# Mutating a nanobody against a Deinococcus regulator of ribonuclease activity homolog

The target is the regulator of ribonuclease activity homolog from Deinococcus.

Target sequence: MTDPELAALADELHRALPGRDLTCDLSDALGHGESQDGGGALPPGFRPLHSRRPFAGLAVTASPQDTELGAVYAALDLAPAGSVLVIGGPATHAFWGERTTRAALGRGVRAAVLAGACRDVSAVHHLGFAVVCSGVTPLAGRRREGGAVQVPLAVGGVLVYPGDLVVGDDNGVVVVPARRAAEIVPALLRALPSALSPDRSTP

Starting nanobody, numbered sequentially and not by an antibody scheme: QLQLVESGGGLVQAGGSLRLSCTASGSSDFMGWFRQGPGKEREFVAVINWDGDRTYYVDSVKGRFTISRDNAKNTLYLQMNSLKSEDTAVYYCAALDVANSQFAYWGKGTRVTVSS

A model of the two together, with the target as the first chain:
């Protein structure tokens, strides 16, 4: 499946998320954590910062150098609308806050999934942006150049490649490998009451 | 602390080939190559998983560069074919720190110069 076609599937899934627990269905479709293709559910310690902000989008990855924020801003600069940023880095520092949230909203980024921590919790709430993180801290790194973007990451031991489908809701985050998304997402959407083919009667 | 040592850099004519090696002091699930050209930011080149069956390349090198590894020797390779002047850079071996979700282990680099 081409990148534009996969992005369109992510958009359709994103619109179907409110009021549902589709990360659970996606986790089941990936084999209940038994997949050998990478992906799967992030560990339970990765929680939405604020409830009821579900998201689906293709991963744009950032691998910070040490605790520096350069890779985060570089990922924001290239992120297409509808994407989900997946950001590495140690849990000792916040890699996301108000400034990055405002930049992400300006780019149409749907969410940030952090291996590490977040700060500016009140500002992120008021701005209506979705963040999944392992914790919160007021301690942020400095904006210095360094790190890498659009490289594979492991977040909580779960492999995330650039372009993988990242889906989040109040249950947590599921990473669907890009090659698996083309089969899993259409099947899931067809099974939903509002997404099913309207008529199965014989012609 | 994982230590990485690159070798195999040098001067090569455009259209030529070169193979880089990186010896690691231990195993890592993900290893890759990055490069930094004159006056440019360091950029991703290629990454490979432990089993060698999952690779990912930057578009500018697809079809010309091949990443591989020999886990018995803890050695990572980059076979560079059809080299272009824009491939001139210092090439760095890197390994993912899974616990911190970042590429945290880096070699000192090996220089590749592609002459016209």
């Amino acid at each position: 499946m081409t990148d534009p076609e996969l992005a369109a599937l992510a958009d359709e899934l994103h619109r179907a998320l409110p009021g549902r627990d589709l990360t659970c269905d996606l986790s089941d479709a990936l084999g209940h954590g038994e997949s050998q293709d990478g992906g799967g559910a992030l560990p339970p310690g990765f929680r939405p910062l604020h409830s009821r902000r579900p998201f689906a989008g293709l991963a744009v990855t950032a691998s910070p150098q040490d605790t520096e924020l350069g890779a985060v801003y570089a990922a924001l600069d290239l992120a297409p609308a509808g994407s989900v940023l997946v950001i590495g880095g140690p849990a000792t520092h916040a890699f996301w806050g108000e400034r990055t949230t405002r930049a992400a909203l300006g780019r149409g980024v749907r969410a940030a999934v952090l291996a590490g921590a977040c700060r500016d919790v009140s500002a992120v709430h008021h701005l209506g942006f979705a963040v999944v993180c392992s914790g919160v801290t007021p301690l942020a790194g400095r904006r210095r150049e360094g790190g890498a973007v659009q490289v594979p990451l492991a977040v909580g031991g779960v492999l995330v490649y650039p372009g993988d489908l990242v889906v989040g809701d109040d249950n947590g985050v599921v990473v669907v490998p890009a090659r698996r998304a083309a089969e899993i997402v259409p099947a899931l959407l067809r099974a939903l009451p509002s997404a099913l083919s309207p008529d199965r009667s014989t012609p | 602390q994982l230590q990485l040592v690159e070798s195999g850099g040098g001067l090569v004519q455009a259209g030529g080939s070169l193979r880089l090696s990186c010896t690691a002091s231990g195993s890592s699930d993900f290893m890759g190559w990055f490069r930094q050209g004159p006056g440019k930011e360091r950029e991703f080149v290629a990454v490979i998983n432990w089993d060698g069956d999952r690779t990912y390349y930057v578009d500018s090198v697809k079809g010309r560069f091949t990443i591989s590894r020999d886990n018995a020797k803890n050695t990572l390779y980059l076979q560079m074919n059809s080299l272009k002047s824009e491939d001139t850079a210092v090439y760095y071996c890197a390994a993912l720190d899974v616990a911190n979700s970042q590429f945290a282990y880096w070699g000192k680099g090996t220089r590749v110069t592609v002459s016209s």

All structures and mutation effects described here come from computation, and none from experiment.

## The binder's CDR1 and the base of CDR3

The first mutant is F30I+L96V. In the starting binder, F30 rests against target L159, while L96 only grazes target L153 and A154, all of them strand residues. The mutant is less likely to bind, by the model, and the starting design remains the parent sequence. No reliable placement on the target emerges. Shorter, beta-branched side chains may fit this hydrophobic patch poorly, but the effects of the two mutations cannot be separated.

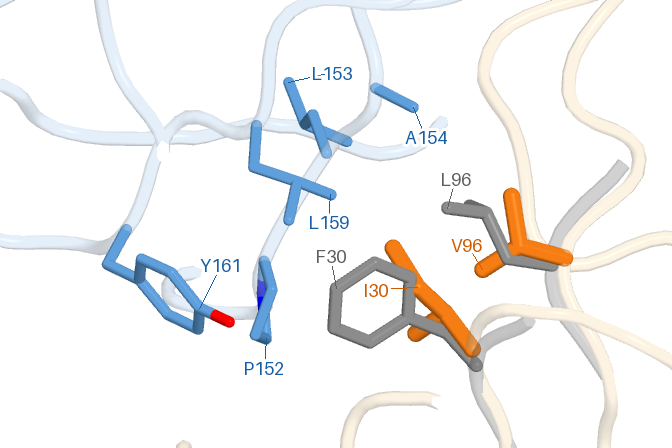
F30I+L96V near target L153, A154 and L159, with old side chains in gray, new ones in orange and target residues in blue. In every panel, a dashed line is a polar contact in that particular model; the description keeps to bonds found in a majority of the models.

D29E lengthens an acidic CDR1 side chain that has no consistent contact with the target. The predicted effect is positive, and E29 enters the parent sequence. The glutamate finds no lasting partner in this mutant either, so the contacts do not explain the gain.

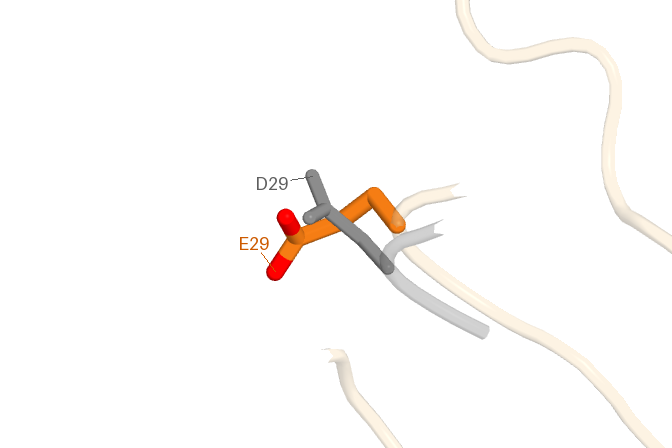
D29E on the binder, with no target residue near enough to draw.

## CDR3 and the target loops around P64 and G89

S101F replaces a small CDR3 residue. Binder S101 lies against target G88, shares a backbone hydrogen bond with target G89 and hydrogen bonds to the backbone of target A154. The modelled interaction gets much weaker, so serine stays. The model cannot place this mutant with confidence. A phenyl ring has no hydroxyl to offer target A154, and it is probably too bulky so close to the target's main chain.

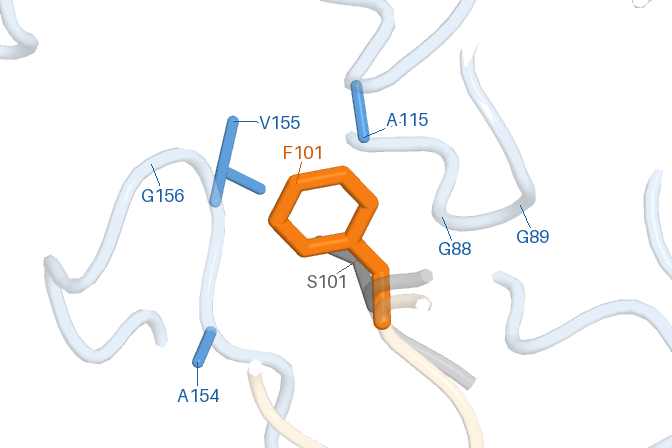
S101F beside target G88, G89, A115 and A154.

N100D+Q102H alters the residues on either side of that serine. Binder N100 touches target P90 and pairs backbone to backbone with target G89, while binder Q102 hydrogen bonds to the main chain of target P64 and D66. The calculation strongly disfavors the pair, and neither mutation is kept. The complex is too uncertain to yield contacts. Histidine may miss the backbone groups that glutamine reaches, or a new negative charge may be unwelcome in the region of target D66.

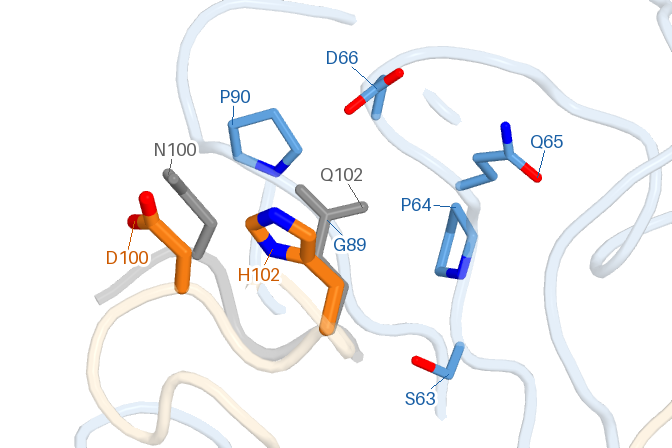
N100D+Q102H with target P64, D66, G89 and P90.

## CDR1 and the target strands

F30L exchanges the binder's ring that leans on target L159 for an aliphatic side chain. By the score, this mutant is far superior, and L30 joins E29 in the parent sequence. Leucine keeps the contact with target L159 and also reaches target P152 and L153. In this sequence background, its shape seems to settle into the nonpolar strand surface more fully than the ring does.

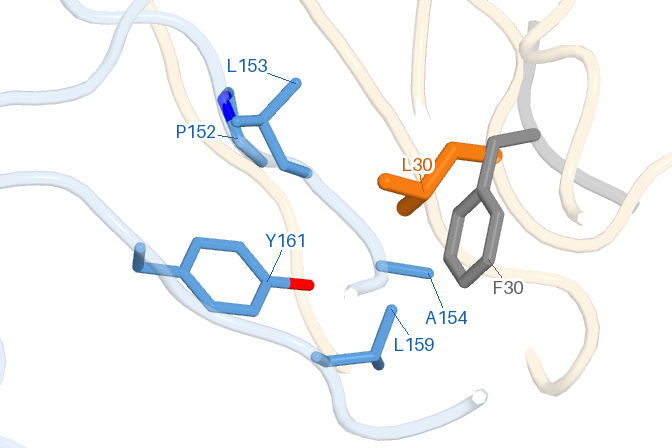
F30L facing target P152, L153, L159 and Y161.

## Binder positions 101 and 102 at the target backbone

S101Y puts a phenol where the binder's serine hydrogen bonds to the backbone of target G89 and A154. The predicted effect is strongly negative, and the parent sequence is unchanged. Tyrosine retains the backbone bond to target G89 and presses against target G88, A115 and V155, and binder R54 gains a salt bridge with target D164. However, the bond to target A154 disappears, and binder L96 comes away from target L153. The added contacts apparently cannot make up for a disturbed fit along the strand.

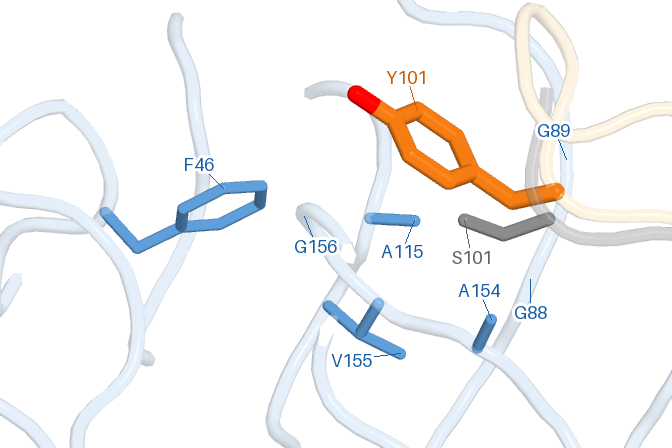
S101Y among target G88, G89, A115, A154 and V155.

Q102G removes the binder side chain at the position that bonds to the main chain of target P64 and D66. By the model, the mutant is much less likely to bind, and glutamine is retained. No dependable binding arrangement is found. Glycine has nothing to extend toward this target loop and may also make CDR3 floppier, either of which could account for the loss.

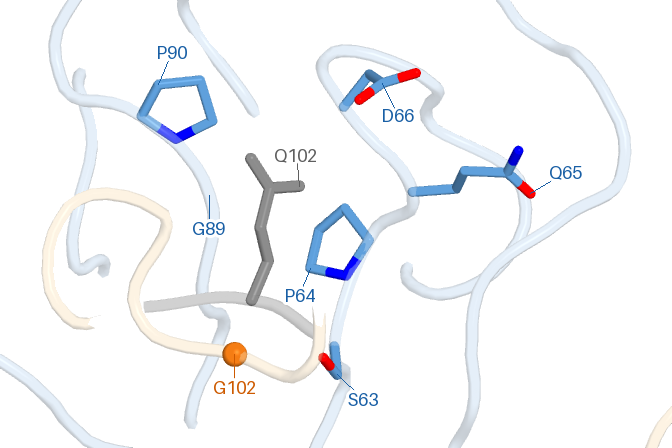
Q102G next to target S63, P64, Q65 and D66.

S101F is now made in the parent sequence that carries L30, again replacing the serine bonded to target G89 and A154. It is heavily disfavored by the calculation and is dropped. This time the contacts can be read: F101 keeps the backbone bond to target G89 and touches target A115. As with tyrosine, the bond to target A154 is lost, along with the contact between binder L96 and target L153. The shared pattern suggests that a large ring here pushes CDR3 off the strand.

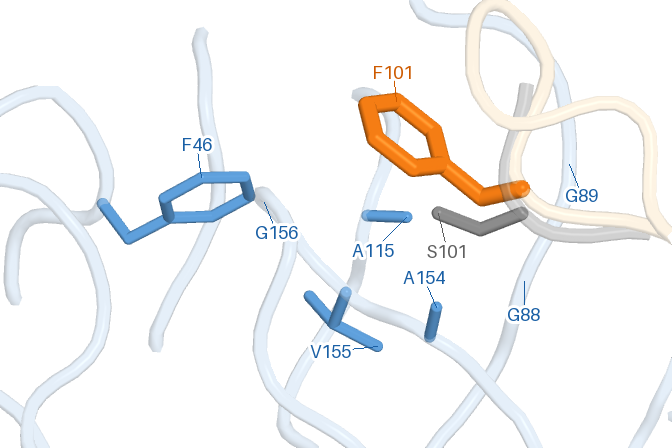
S101F with target F46, G89, A115 and A154 around it.

## Binder position 30 and CDR3

L30W+Q102H introduces rings at two binder sites. L30 sits against target P152, L153 and L159, and Q102 bonds to the backbone of target P64 and D66. The mutant is far inferior by the score, so both mutations are discarded. Its position on the target is unresolved. Tryptophan may crowd the strand patch, and histidine has now appeared in two strongly disfavored pairs, but neither mutation is tested alone.

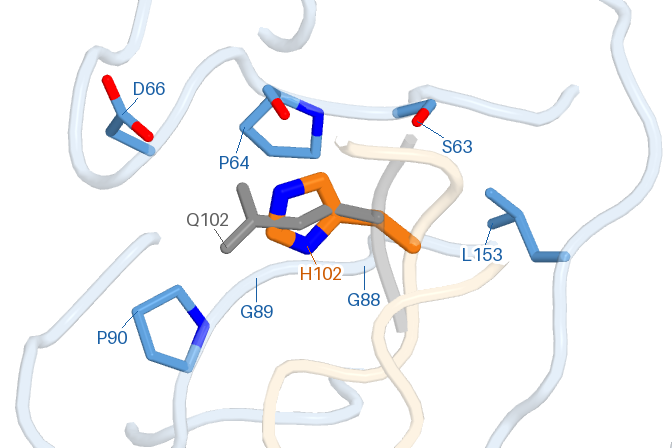
The Q102H mutation of this pair, near target S63, P64, D66 and P90.

L30Y changes only the binder leucine that contacts target P152, L153 and L159. The modelled interaction becomes much weaker, and leucine stays. Tyrosine holds on to target L159 but loses target P152 and L153. Its length and polar hydroxyl may be hard to accommodate on this nonpolar surface.

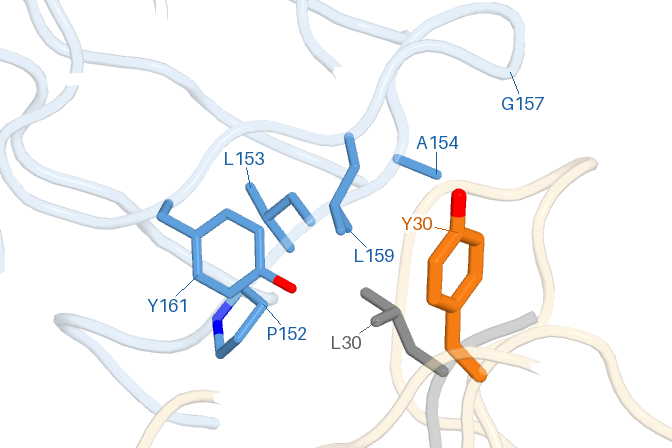
L30Y opposite target P152, L153, L159 and Y161.

## CDR3 beside target V151 and P152

F103Y adds a hydroxyl to a binder residue that lies on target V151 and hydrogen bonds through its backbone to target S63. The calculation favors the mutant, and Y103 is carried forward. Both contacts persist, and tyrosine also touches target P152 and hydrogen bonds to its backbone. That new bond is the likely source of the gain. It appears to outweigh two changes elsewhere: binder S101 loses its backbone bond to target G89, and binder D53 comes close to the similarly charged target D37.

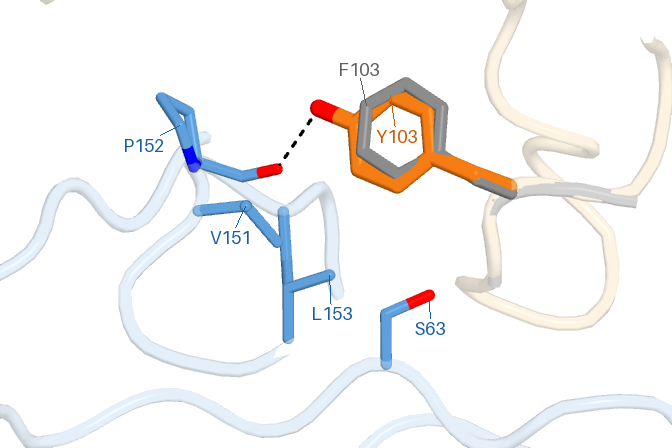
F103Y alongside target S63, V151, P152 and L153.

Y103N substitutes a short amide for the binder tyrosine that engages target S63, V151 and P152. A large negative effect is predicted, so tyrosine remains. The model offers no trustworthy complex. Asparagine can form hydrogen bonds, but it probably lacks both the reach to the backbone of target P152 and the broad surface that covers target V151.

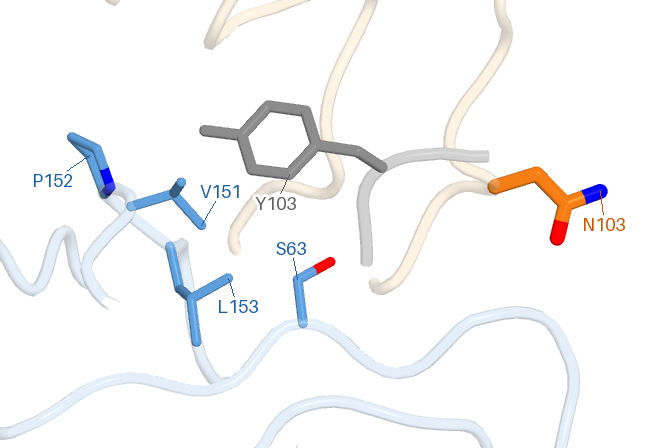
Y103N laid onto the pose of the parent sequence, with target S63, V151, P152 and L153.

## The CDR2 region and target Y161

Y56F takes the hydroxyl off a binder ring that rests on target P152, Y161 and P162. The modelled interaction is essentially unchanged, and the parent sequence keeps Y56. Phenylalanine meets the same target residues, which suggests that the ring does the work here and the hydroxyl adds little.

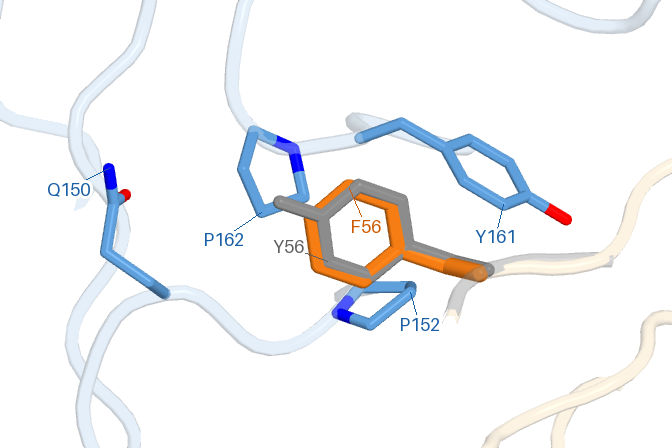
Y56F against target Q150, P152, Y161 and P162.

N49P+W50K changes adjacent CDR2 residues. Binder N49 just brushes target L159 and Y161, and W50 has no persistent target contact. The mutant is more likely to bind, by the model, and both mutations pass into the parent sequence. P49 is as marginal a contact as the asparagine, and K50 finds no steady partner, so the contacts leave the result unexplained. An effect on loop shape is possible, but neither mutation can be credited separately.

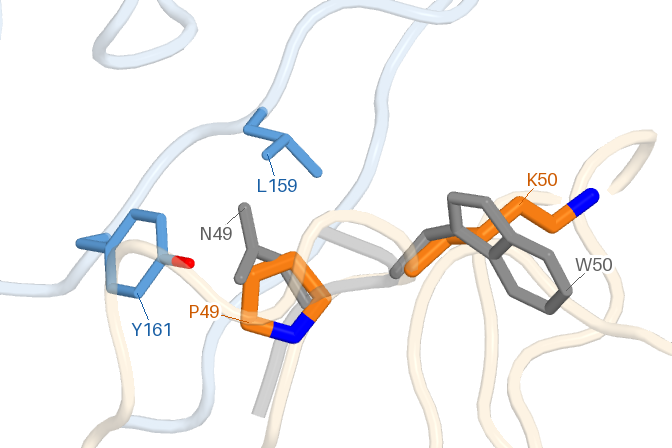
N49P+W50K in the vicinity of target L159 and Y161.

## The hydrophobic patch around target P152 and L153

L96M places a longer, unbranched side chain at the base of CDR3, where the binder's leucine now contacts target L153 and A154. The score is about level with that of the parent sequence, and L96 stays. Methionine covers the same residues, and binder L30 picks up a contact with target A154. Either hydrophobic side chain seems to fill this space adequately.

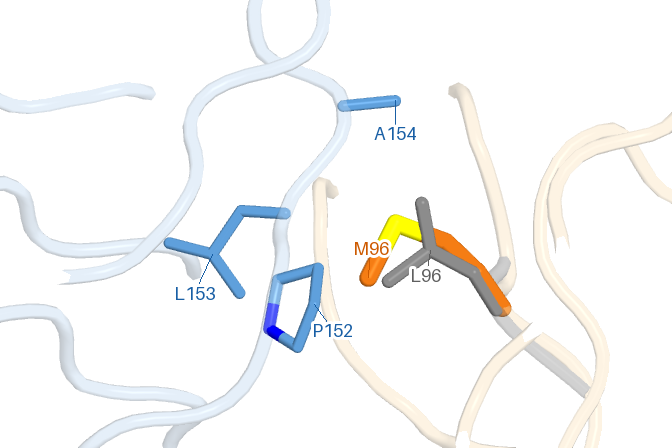
L96M beside target P152, L153 and A154.

L30F restores the starting residue in place of the binder leucine that touches target P152, L153 and L159. The predicted effect is roughly neutral, and leucine is retained. Phenylalanine now reaches all of those residues plus target Y161, and binder Y103 gains a contact with target L153. Earlier, F30 engages only target L159 and is far inferior to leucine by the score. F103Y and N49P+W50K have since been added and may let the ring seat differently, so the preference at this position appears to depend on its surroundings.

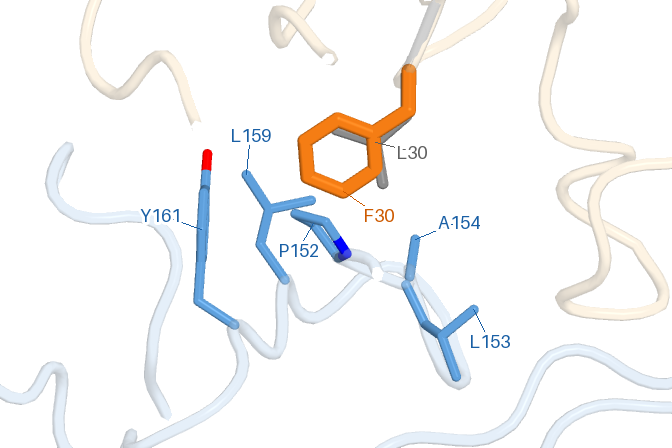
L30F with target P152, L153, L159 and Y161.

V47I slightly enlarges a binder side chain that abuts target P152. The calculation shows no clear preference, and valine remains. Isoleucine touches the same proline and nothing new, so the extra carbon seems to be tolerated without being useful.

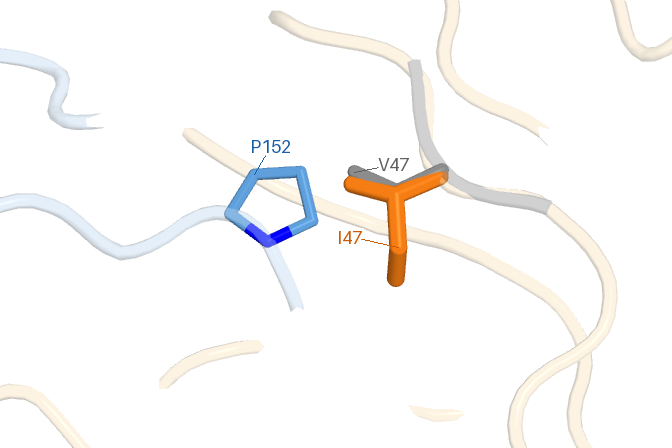
V47I next to target P152.

## The target loops at D37 and D66

D53W+Q102M makes two polar binder positions hydrophobic. D53 forms a salt bridge with target R179 while sitting near the negative charge of target D37, and Q102 bonds to the backbone of target P64 and D66. By the model, the mutant is about as likely to bind as the parent sequence, and it is not adopted. W53 lies against target Q36, M102 contacts target P64, D66 and P90, and binder R54 gains a hydrogen bond to the backbone of target D37. Methionine is close to glutamine in length and may replace hydrogen bonding with packing, although a gain at one site could also be hiding a loss at the other.

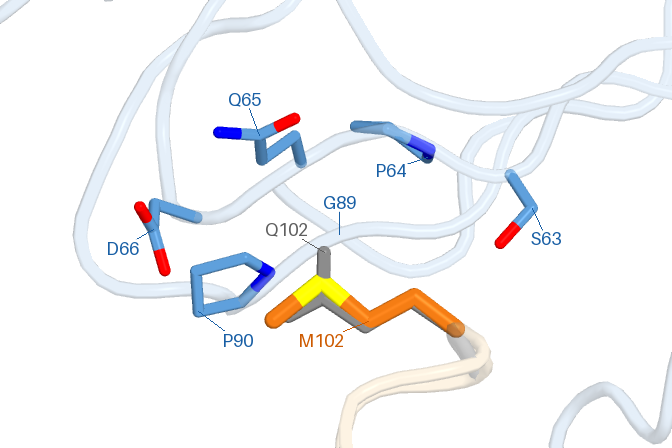
The Q102M mutation of this pair, among target P64, D66, G89 and P90.

## The whole interface

The best design carries D29E+F30L+N49P+W50K+F103Y. It is far superior to the starting nanobody by the score, and its interface is predicted with confidence.

Final sequence: QLQLVESGGGLVQAGGSLRLSCTASGSSELMGWFRQGPGKEREFVAVIPKDGDRTYYVDSVKGRFTISRDNAKNTLYLQMNSLKSEDTAVYYCAALDVANSQYAYWGKGTRVTVSS

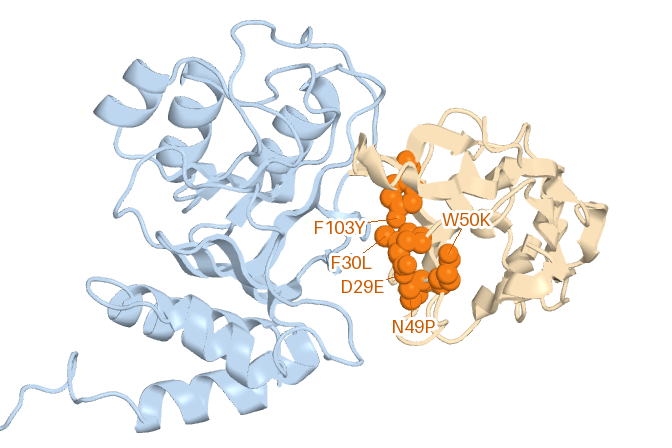
The whole final complex, with the target in pale blue, the binder in pale orange and side chains that differ from the start as orange spheres.

The predictions favor a binder that covers target V151, P152, L153, L159 and Y161 with well-fitted hydrophobic side chains. Leucine suits binder position 30, with phenylalanine matching it only in the later background. Leucine or methionine serves at 96, valine or isoleucine at 47, and tyrosine or phenylalanine at 56. Binder F34 and F44, which are never mutated, also rest on target V151. At binder position 103 the preferred residue is tyrosine, which combines ring packing with a hydrogen bond to the backbone of target P152.

Beside that patch, the model favors a CDR3 that engages the target's main chain: binder N100 at target G89, a small serine at 101 bonding to target A154, and a long side chain at 102 reaching target P64 and D66. Glutamine is the best-supported choice at 102, since methionine holds level only in company with D53W. At the rim, binder D53 and R54 form salt bridges with target R179 and D164, respectively, though their value is not isolated. Binder E29, which touches target L159 in the final complex, and the P49 and K50 pair are favored for reasons that remain unclear.

On the binder, the calculations argue against aromatic rings at 101, glycine at 102, asparagine at 103 and tyrosine at 30. They also disfavor F30I+L96V, N100D+Q102H and L30W+Q102H, a caution that applies to each pair as a whole.